Side-chain edits in a minibinder designed against a Moorena phage protein

The target is a phage protein from an unclassified Moorena, or possibly one domain of it: MDKITQEYIDKILDDSDVEYFEAFGKTVVAVYRLRKNGHVLVGVGACVSPANFDLEIGKKVAREDVSNQLWAREGYLLQEKLKGE

The starting design is a 92-residue helical minibinder: SLEEEQKEEFEEVKEELLERLQEEIDELDPGDPAAKALREIRKQIKDIEDVDEMLIFLARSFGGAKEEKVGEVVLDLLKQVQALYLKQMAAQ

Here is the predicted structure of the unmutated complex.
Amino acid sequence: MDKITQEYIDKILDDSDVEYFEAFGKTVVAVYRLRKNGHVLVGVGACVSPANFDLEIGKKVAREDVSNQLWAREGYLLQEKLKGE
Amino acid sequence: SLEEEQKEEFEEVKEELLERLQEEIDELDPGDPAAKALREIRKQIKDIEDVDEMLIFLARSFGGAKEEKVGEVVLDLLKQVQALYLKQMAAQ
Repeated sequence: MDKITQEYIDKILDDSDVEYFEAFGKTVVAVYRLRKNGHVLVGVGACVSPANFDLEIGKKVAREDVSNQLWAREGYLLQEKLKGE
Repeated sequence: SLEEEQKEEFEEVKEELLERLQEEIDELDPGDPAAKALREIRKQIKDIEDVDEMLIFLARSFGGAKEEKVGEVVLDLLKQVQALYLKQMAAQ
């Protein structure tokens, strides 16, 4: 692999166990446990207005937060691998 | 040993959580429902000996929070414990 793609990240997250917690009609916390390595990542999806809160949107934003965290980690690992070539 | 070091790190972080919770409790009126909820959370955290258990407990405490102050404090603690968890997993 010579670059990280969103498809690669999505597969890791899709294979993961996840639990969602919601509060106050505006915030979702997602706890992902990656099957790949057992790591736990926590994402937060917050809605600005409770009147517009949608649980599925909150889950999506929380997943995006986790996705960004995973991108940072996978990108670093790939750079180290390529430099050590 | 790595296990002894990680247990000490967890206990240190746990003490930080207990101190932060006490600070937040002290800022509230004693009869405030938020103070009561934070005291109960603080009490239960004392019995948790495992970083994985702490993560799940704090996430569940967030989802069960009835006061925004409690949810905000618990979310801060959850992020702190997650940082420790990731550090310890990387050391394995």

The site on the target combines strand residues from Glu19 to Arg33 and from Gly38 to Val44, the loop residue Phe24, and the helical residues Gln69, Arg73 and Tyr76. All structures and binding outcomes here are computed, and none is measured. Each mutant is made from the running best and compared with it. The first running best is the starting design, which the model cannot place on the target with confidence.

The binder's third helix receives the edit Arg60→Leu. The predicted outcome is a decline in binding. Leucine trades a long, positively charged side chain for a shorter hydrophobic one, but neither design has a reliable pose, so no contact can explain the result.

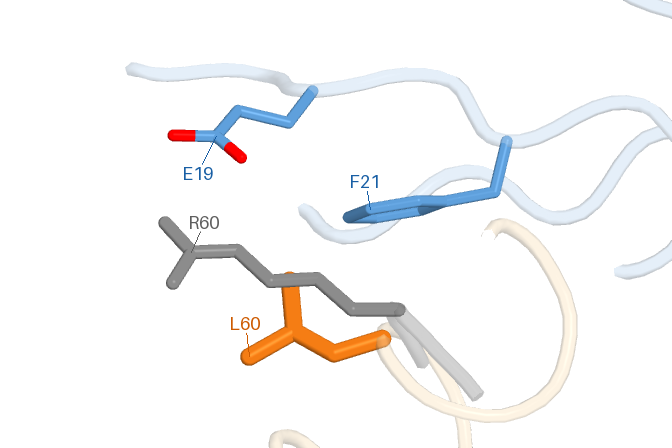
Binder edit Arg60→Leu with target Glu19 and Phe21; in close-ups the old side chain is gray, the new one orange and target residues blue. In every panel, a dashed line is a polar contact in that particular model; the discussion ignores those that don't recur across predictions.

The Phe62→Arg mutant, also in the third helix, should bind less tightly than the running best. A charged group replaces an aromatic ring. The placement remains uncertain, leaving the cause open.

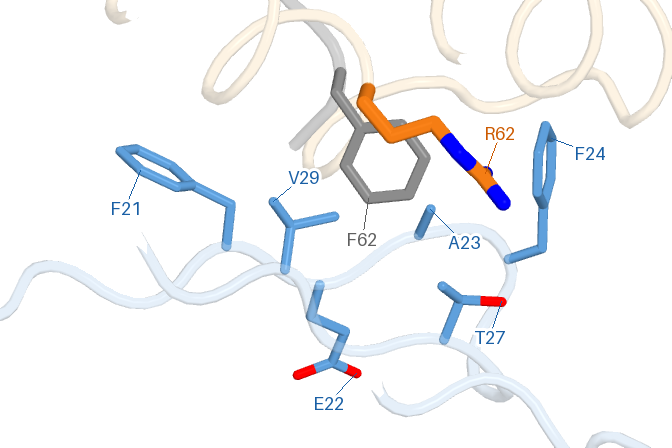
Binder edit Phe62→Arg with target Phe21, Ala23, Phe24, Thr27 and Val29.

Per the model, binding after Ala59→Pro and Arg60→His moves downward. Proline tends to disrupt a helix, and histidine is shorter than arginine and mostly neutral. With both edits made together and no dependable pose, their effects cannot be separated.

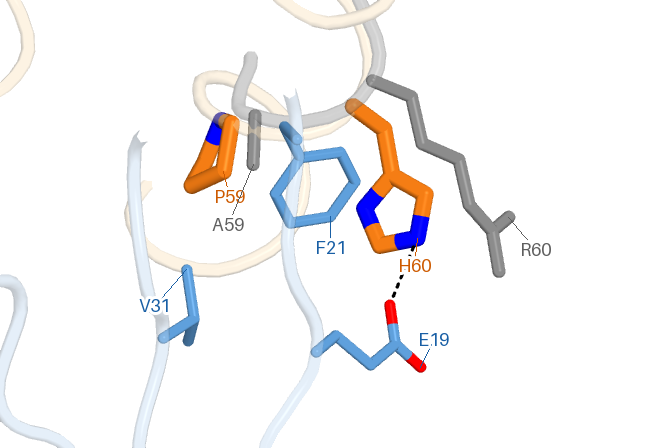
Binder edits Ala59→Pro and Arg60→His with target Glu19, Phe21 and Val31.

The edit Arg60→Phe is made on its own, and the predicted outcome is weaker binding. The interface is again unresolved. Like leucine, phenylalanine removes the charge, which suggests that hydrophobic bulk is no substitute for arginine here.

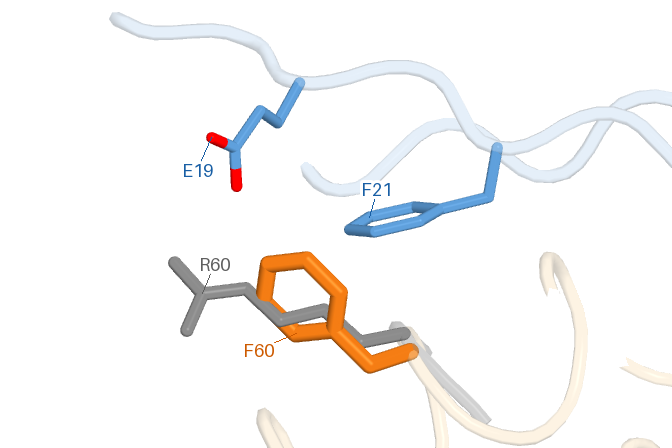
Binder edit Arg60→Phe with target Glu19 and Phe21.

The Phe62→His mutant is expected to hold the target less tightly than the running best. Histidine keeps a flat ring, though a smaller and more polar one. No trustworthy contacts are available, but a ring alone appears insufficient.

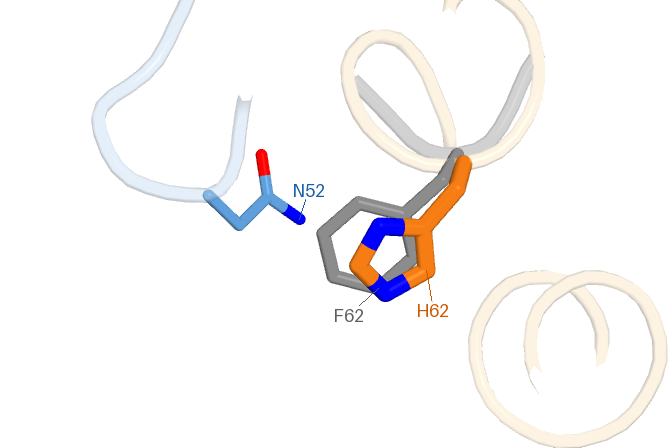
Binder edit Phe62→His with target Asn52, the old binder laid onto the new pose.

Modelled binding after Glu68→Ala, in the binder's fourth helix, moves neither up nor down to any clear degree. The edit removes a negative charge and most of the side chain, and the pose stays uncertain. The starting design is retained.

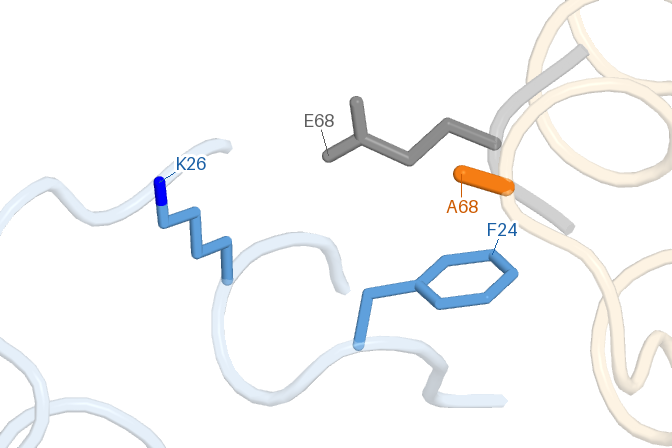
Binder edit Glu68→Ala with target Phe24 and Lys26.

The binder is changed by Phe62→Gly. The computed outcome is a decline in binding. Glycine removes the side chain and makes the backbone more flexible. Either could matter, and there is no settled pose to distinguish them.

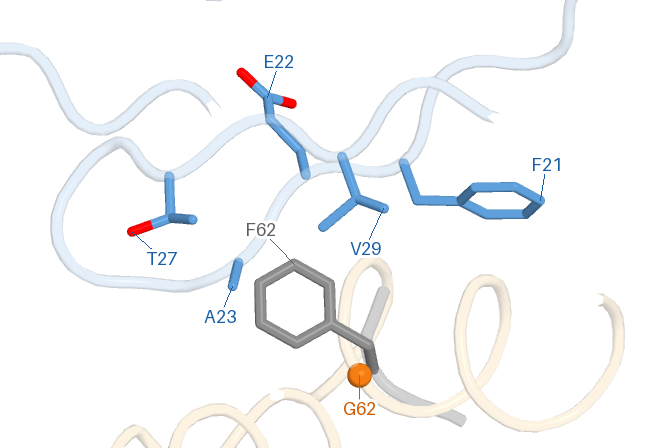
Binder edit Phe62→Gly with target Phe21, Glu22, Ala23, Thr27 and Val29.

The Phe62→Asn mutant should bind more weakly than the running best. It too lacks a reliable pose. Arginine, histidine, glycine and asparagine all give up a large nonpolar surface at position 62, a plausible common cause of their results.

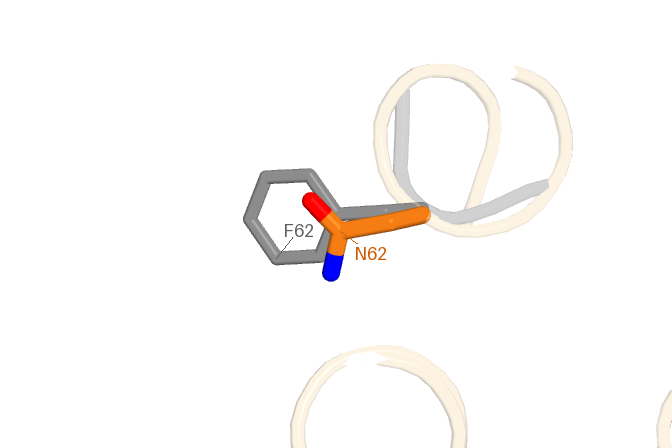
Binder edit Phe62→Asn, the old binder laid onto the new pose, with no target residue close enough to be drawn.

Per the model, binding after Gln82→Asn and Leu86→Arg, both in the fourth helix, moves upward. A confident pose now emerges. Binder Asn82 hydrogen-bonds to the backbone of target Val42, while binder Arg86 forms a salt bridge with target Asp65 and rests against target Gln69. These polar contacts may help fix the helix in place, although neither edit can be credited alone. This mutant becomes the running best.

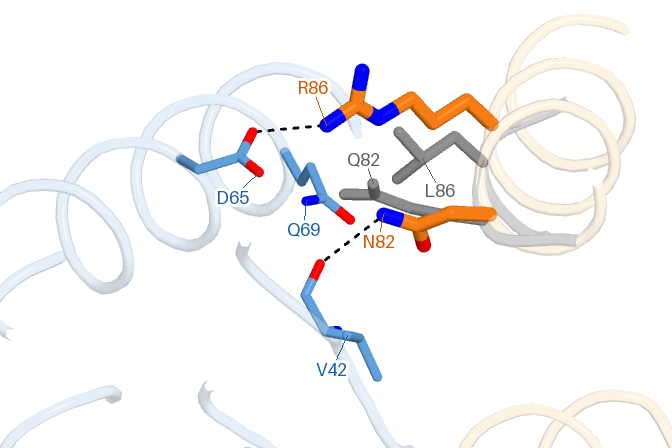
Binder edits Gln82→Asn and Leu86→Arg with target Val42, Asp65 and Gln69, the old binder laid onto the new pose.

The edit Asn82→Asp is introduced, with essentially no predicted change in binding. Aspartate has a similar shape but lacks the amide hydrogen-bond donor. It only grazes target Val42, where asparagine bonded to the backbone, and binder Leu75 loses contact with target Val44. The contacts do not explain why these losses cost so little. Asn82 is kept.

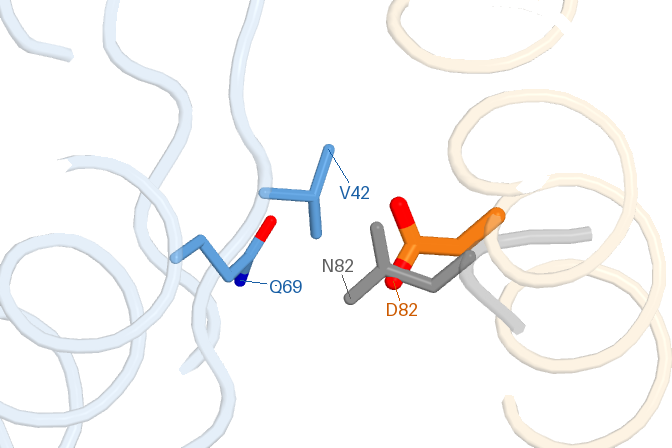
Binder edit Asn82→Asp with target Val42 and Gln69.

The Arg60→Tyr mutant should bind far less tightly than the running best. In the running best, binder Arg60 forms a salt bridge with target Glu19 and lies against target Phe21. With tyrosine, the model can no longer place the binder confidently. A rigid, neutral ring probably cannot match a flexible chain that offers both nonpolar surface and a positive tip, consistent with the earlier edits here.

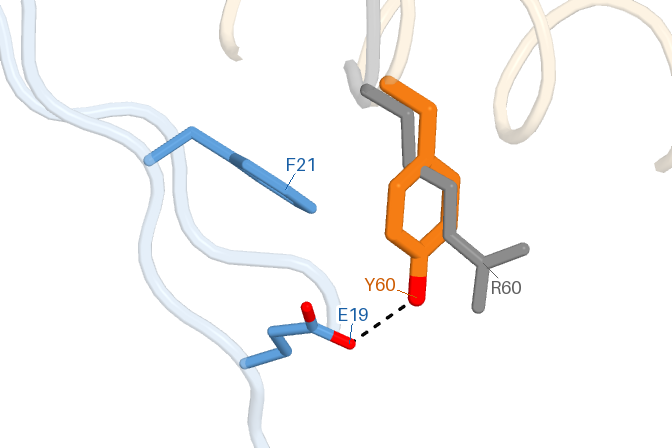
Binder edit Arg60→Tyr with target Glu19 and Phe21.

Computed binding after Ala90→Ile, near the end of the fourth helix, moves upward. Alanine makes no consistent contact, whereas isoleucine reaches the ring of target Tyr76, and the added hydrophobic packing likely accounts for the gain. Other contacts shift too. Binder Leu55 meets target Val40, binder Phe62 exchanges target Phe21 for Phe24, and binder Leu75 leaves target Thr27. Ile90 is carried forward.

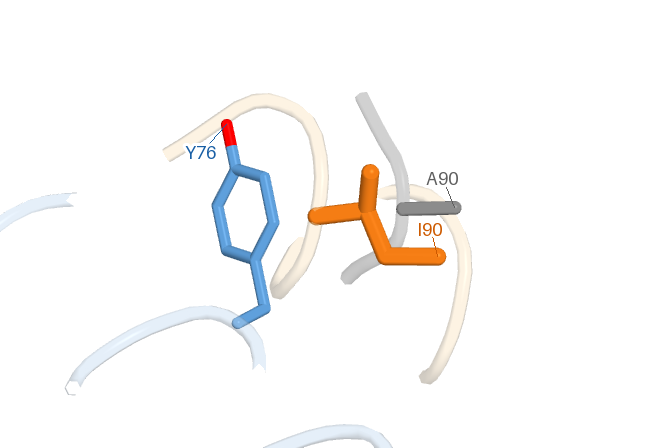
Binder edit Ala90→Ile with target Tyr76.

The fourth helix receives the edit Tyr85→Asn. The predicted outcome is a large improvement in binding. Tyrosine leans on target Val40, while the smaller asparagine hydrogen-bonds to that residue's backbone. A short amide appears to suit this stretch of strand better than a bulky ring. The gain comes even though binder Arg86 loses its salt bridge to target Asp65 and its hydrogen bond to target Gln69. This mutant becomes the running best.

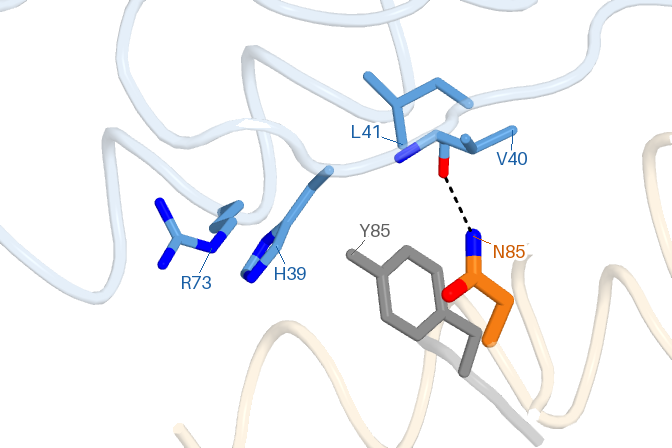
Binder edit Tyr85→Asn with target His39, Val40, Leu41 and Arg73.

The Glu68→Leu mutant should bind about as well as the running best. Both side chains touch target Phe24, but leucine cannot keep the salt bridge to target Lys26, and binder Leu75 loses contact with target Val44. Together with the alanine result, this suggests that the charge at position 68 contributes little. The edit is not adopted.

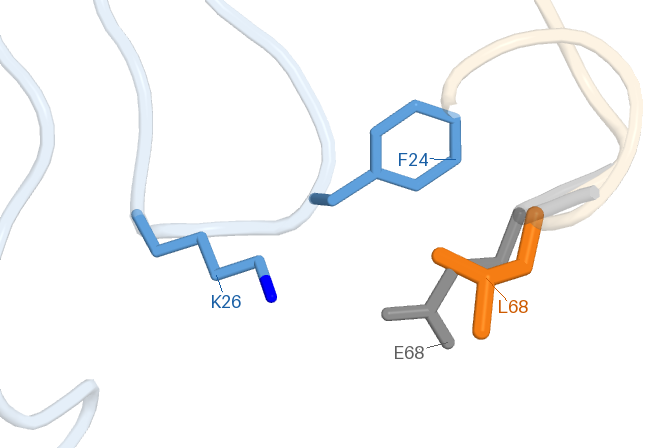
Binder edit Glu68→Leu with target Phe24 and Lys26.

Per the model, binding after Asn85→Trp moves downward. Tryptophan contacts target His39, Leu41 and Arg73, but gives up the hydrogen bond to the Val40 backbone. Binder Met89 also loses its packing against target Leu41 and its backbone hydrogen bond with target Arg73. The large ring seems to displace a useful neighbor, and like tyrosine it fares worse than asparagine.

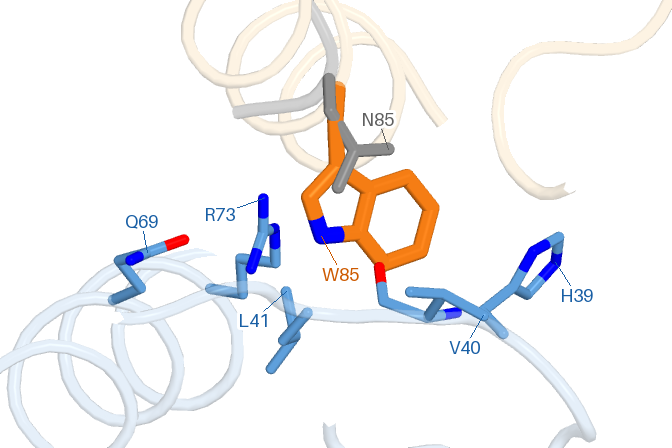
Binder edit Asn85→Trp with target His39, Val40, Leu41, Gln69 and Arg73.

The edit Arg60→Lys is made, and predicted binding is about unchanged. Lysine still lies against target Phe21, but the salt bridge to target Glu19 disappears, as does the one between binder Glu68 and target Lys26. Since lysine is tolerated where leucine, phenylalanine and tyrosine are not, a long, flexible, positive side chain may matter more than the specific salt bridge. Arg60 is kept.

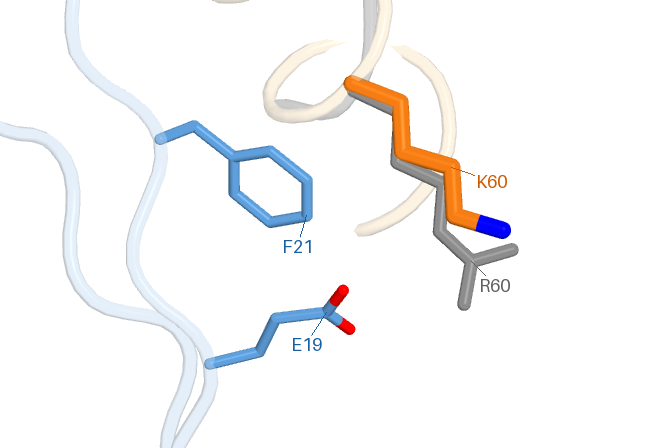
Binder edit Arg60→Lys with target Glu19 and Phe21.

The mutant carrying Glu67→Leu and Ile90→Leu is expected to bind about as tightly as the running best. Binder position 67, in a loop, only brushes target Phe24 with either side chain. Leucine at position 90 sits against target Tyr76 as isoleucine does. The similar contacts fit the similar outcome, and neither edit is adopted.

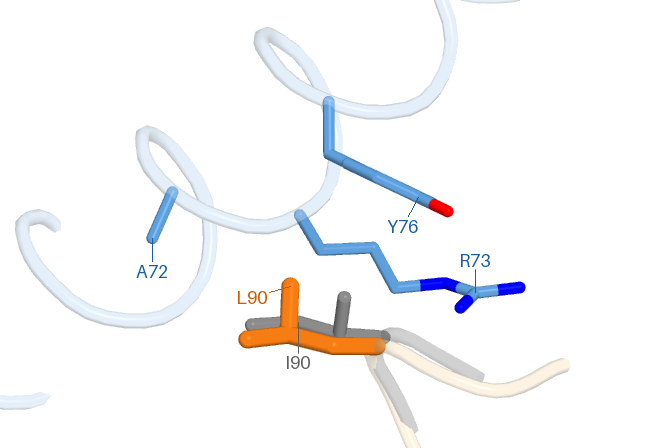
Binder edit Ile90→Leu with target Ala72, Arg73 and Tyr76.

Modelled binding after Arg86→Phe and Ile90→Val moves sharply downward. Binder position 86 shifts its contact from target Gln69 to Ala72 and Arg73, while valine touches target Arg73 as well as Tyr76. Binder Asn82 no longer packs against target Val42, and binder Met89 loses its backbone hydrogen bond with target Arg73. The new contacts may come at the cost of how the helix is seated, but the responsible edit cannot be identified.

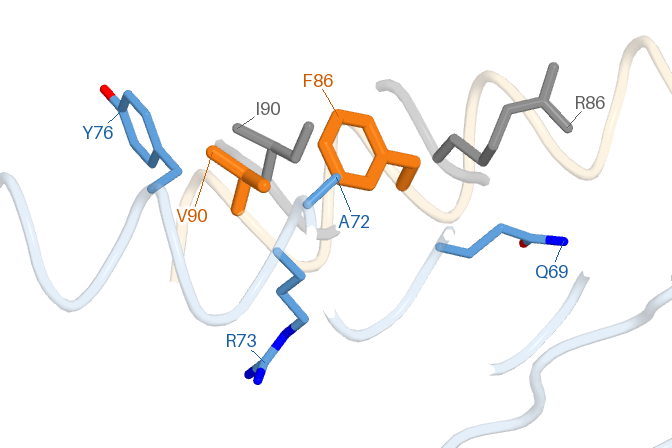
Binder edits Ile90→Val and Arg86→Phe with target Gln69, Ala72, Arg73 and Tyr76.

The edits Phe62→Trp and Asn82→Thr are made together. The predicted outcome is a large decline in binding. In the running best, binder Phe62 nestles among target Ala23, Phe24, Thr27 and Val29, and binder Asn82 both touches target Val42 and bonds to its backbone. The mutant has no reliable pose. Tryptophan may be too large for that patch, or threonine too short and ill-suited to a helix, and the pair does not distinguish these possibilities.

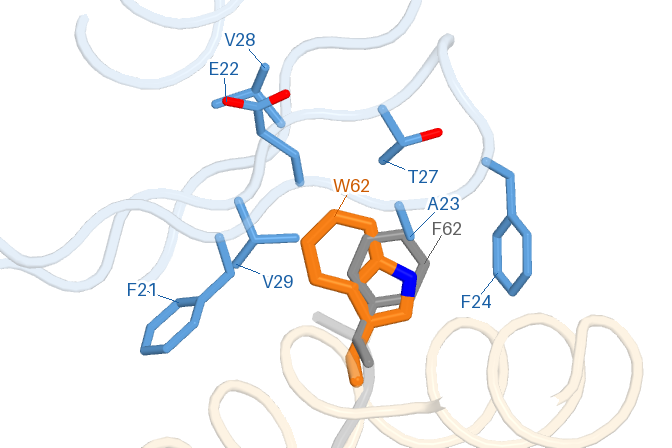
Binder edit Phe62→Trp with target Phe21, Ala23, Phe24, Thr27 and Val29.

The best design overall carries Gln82→Asn, Tyr85→Asn, Leu86→Arg and Ala90→Ile. It has a confidently modelled interface and is predicted to bind far better than the starting design. Its sequence is: SLEEEQKEEFEEVKEELLERLQEEIDELDPGDPAAKALREIRKQIKDIEDVDEMLIFLARSFGGAKEEKVGEVVLDLLKQVNALNRKQMIAQ

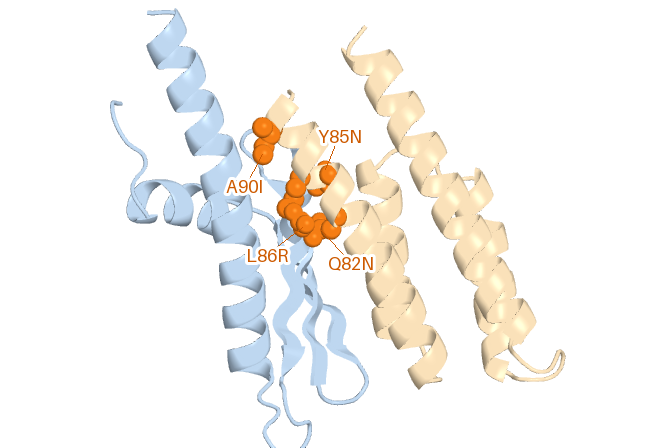
The final complex, with the target pale blue, the binder pale orange and the side chains that differ from the start shown as orange spheres.

The predictions favor a binder that covers the target's hydrophobic strand surface with nonpolar side chains and meets its backbone with short amides. Binder Phe62 covers target Ala23, Phe24, Thr27 and Val29, and every single replacement tried there is predicted to weaken binding. Binder Leu55, Ile56, Leu75 and Leu78 cover target Val29, Val40, Val42 and Val44 between them, although these binder positions are untested. Beside target Glu19 and Phe21, position 60 does best with arginine or lysine.

On the fourth helix, the predictions favor asparagine at position 85, bonded to the backbone of target Val40. Asn82 does the same at target Val42, though aspartate is tolerated. Arg86 lies against target Gln69, with its individual contribution unresolved, and Met89 contacts target Leu41 and Arg73. Position 90 suits an aliphatic side chain that reaches target Tyr76, such as isoleucine or probably leucine. Position 68 appears permissive, as does 67 on more limited evidence.

The predictions disfavor neutral hydrophobic or aromatic residues at binder position 60, polar residues or glycine at 62, and large rings at 85. They also disfavor the pairs Pro59 with His60, Phe86 with Val90, and Trp62 with Thr82.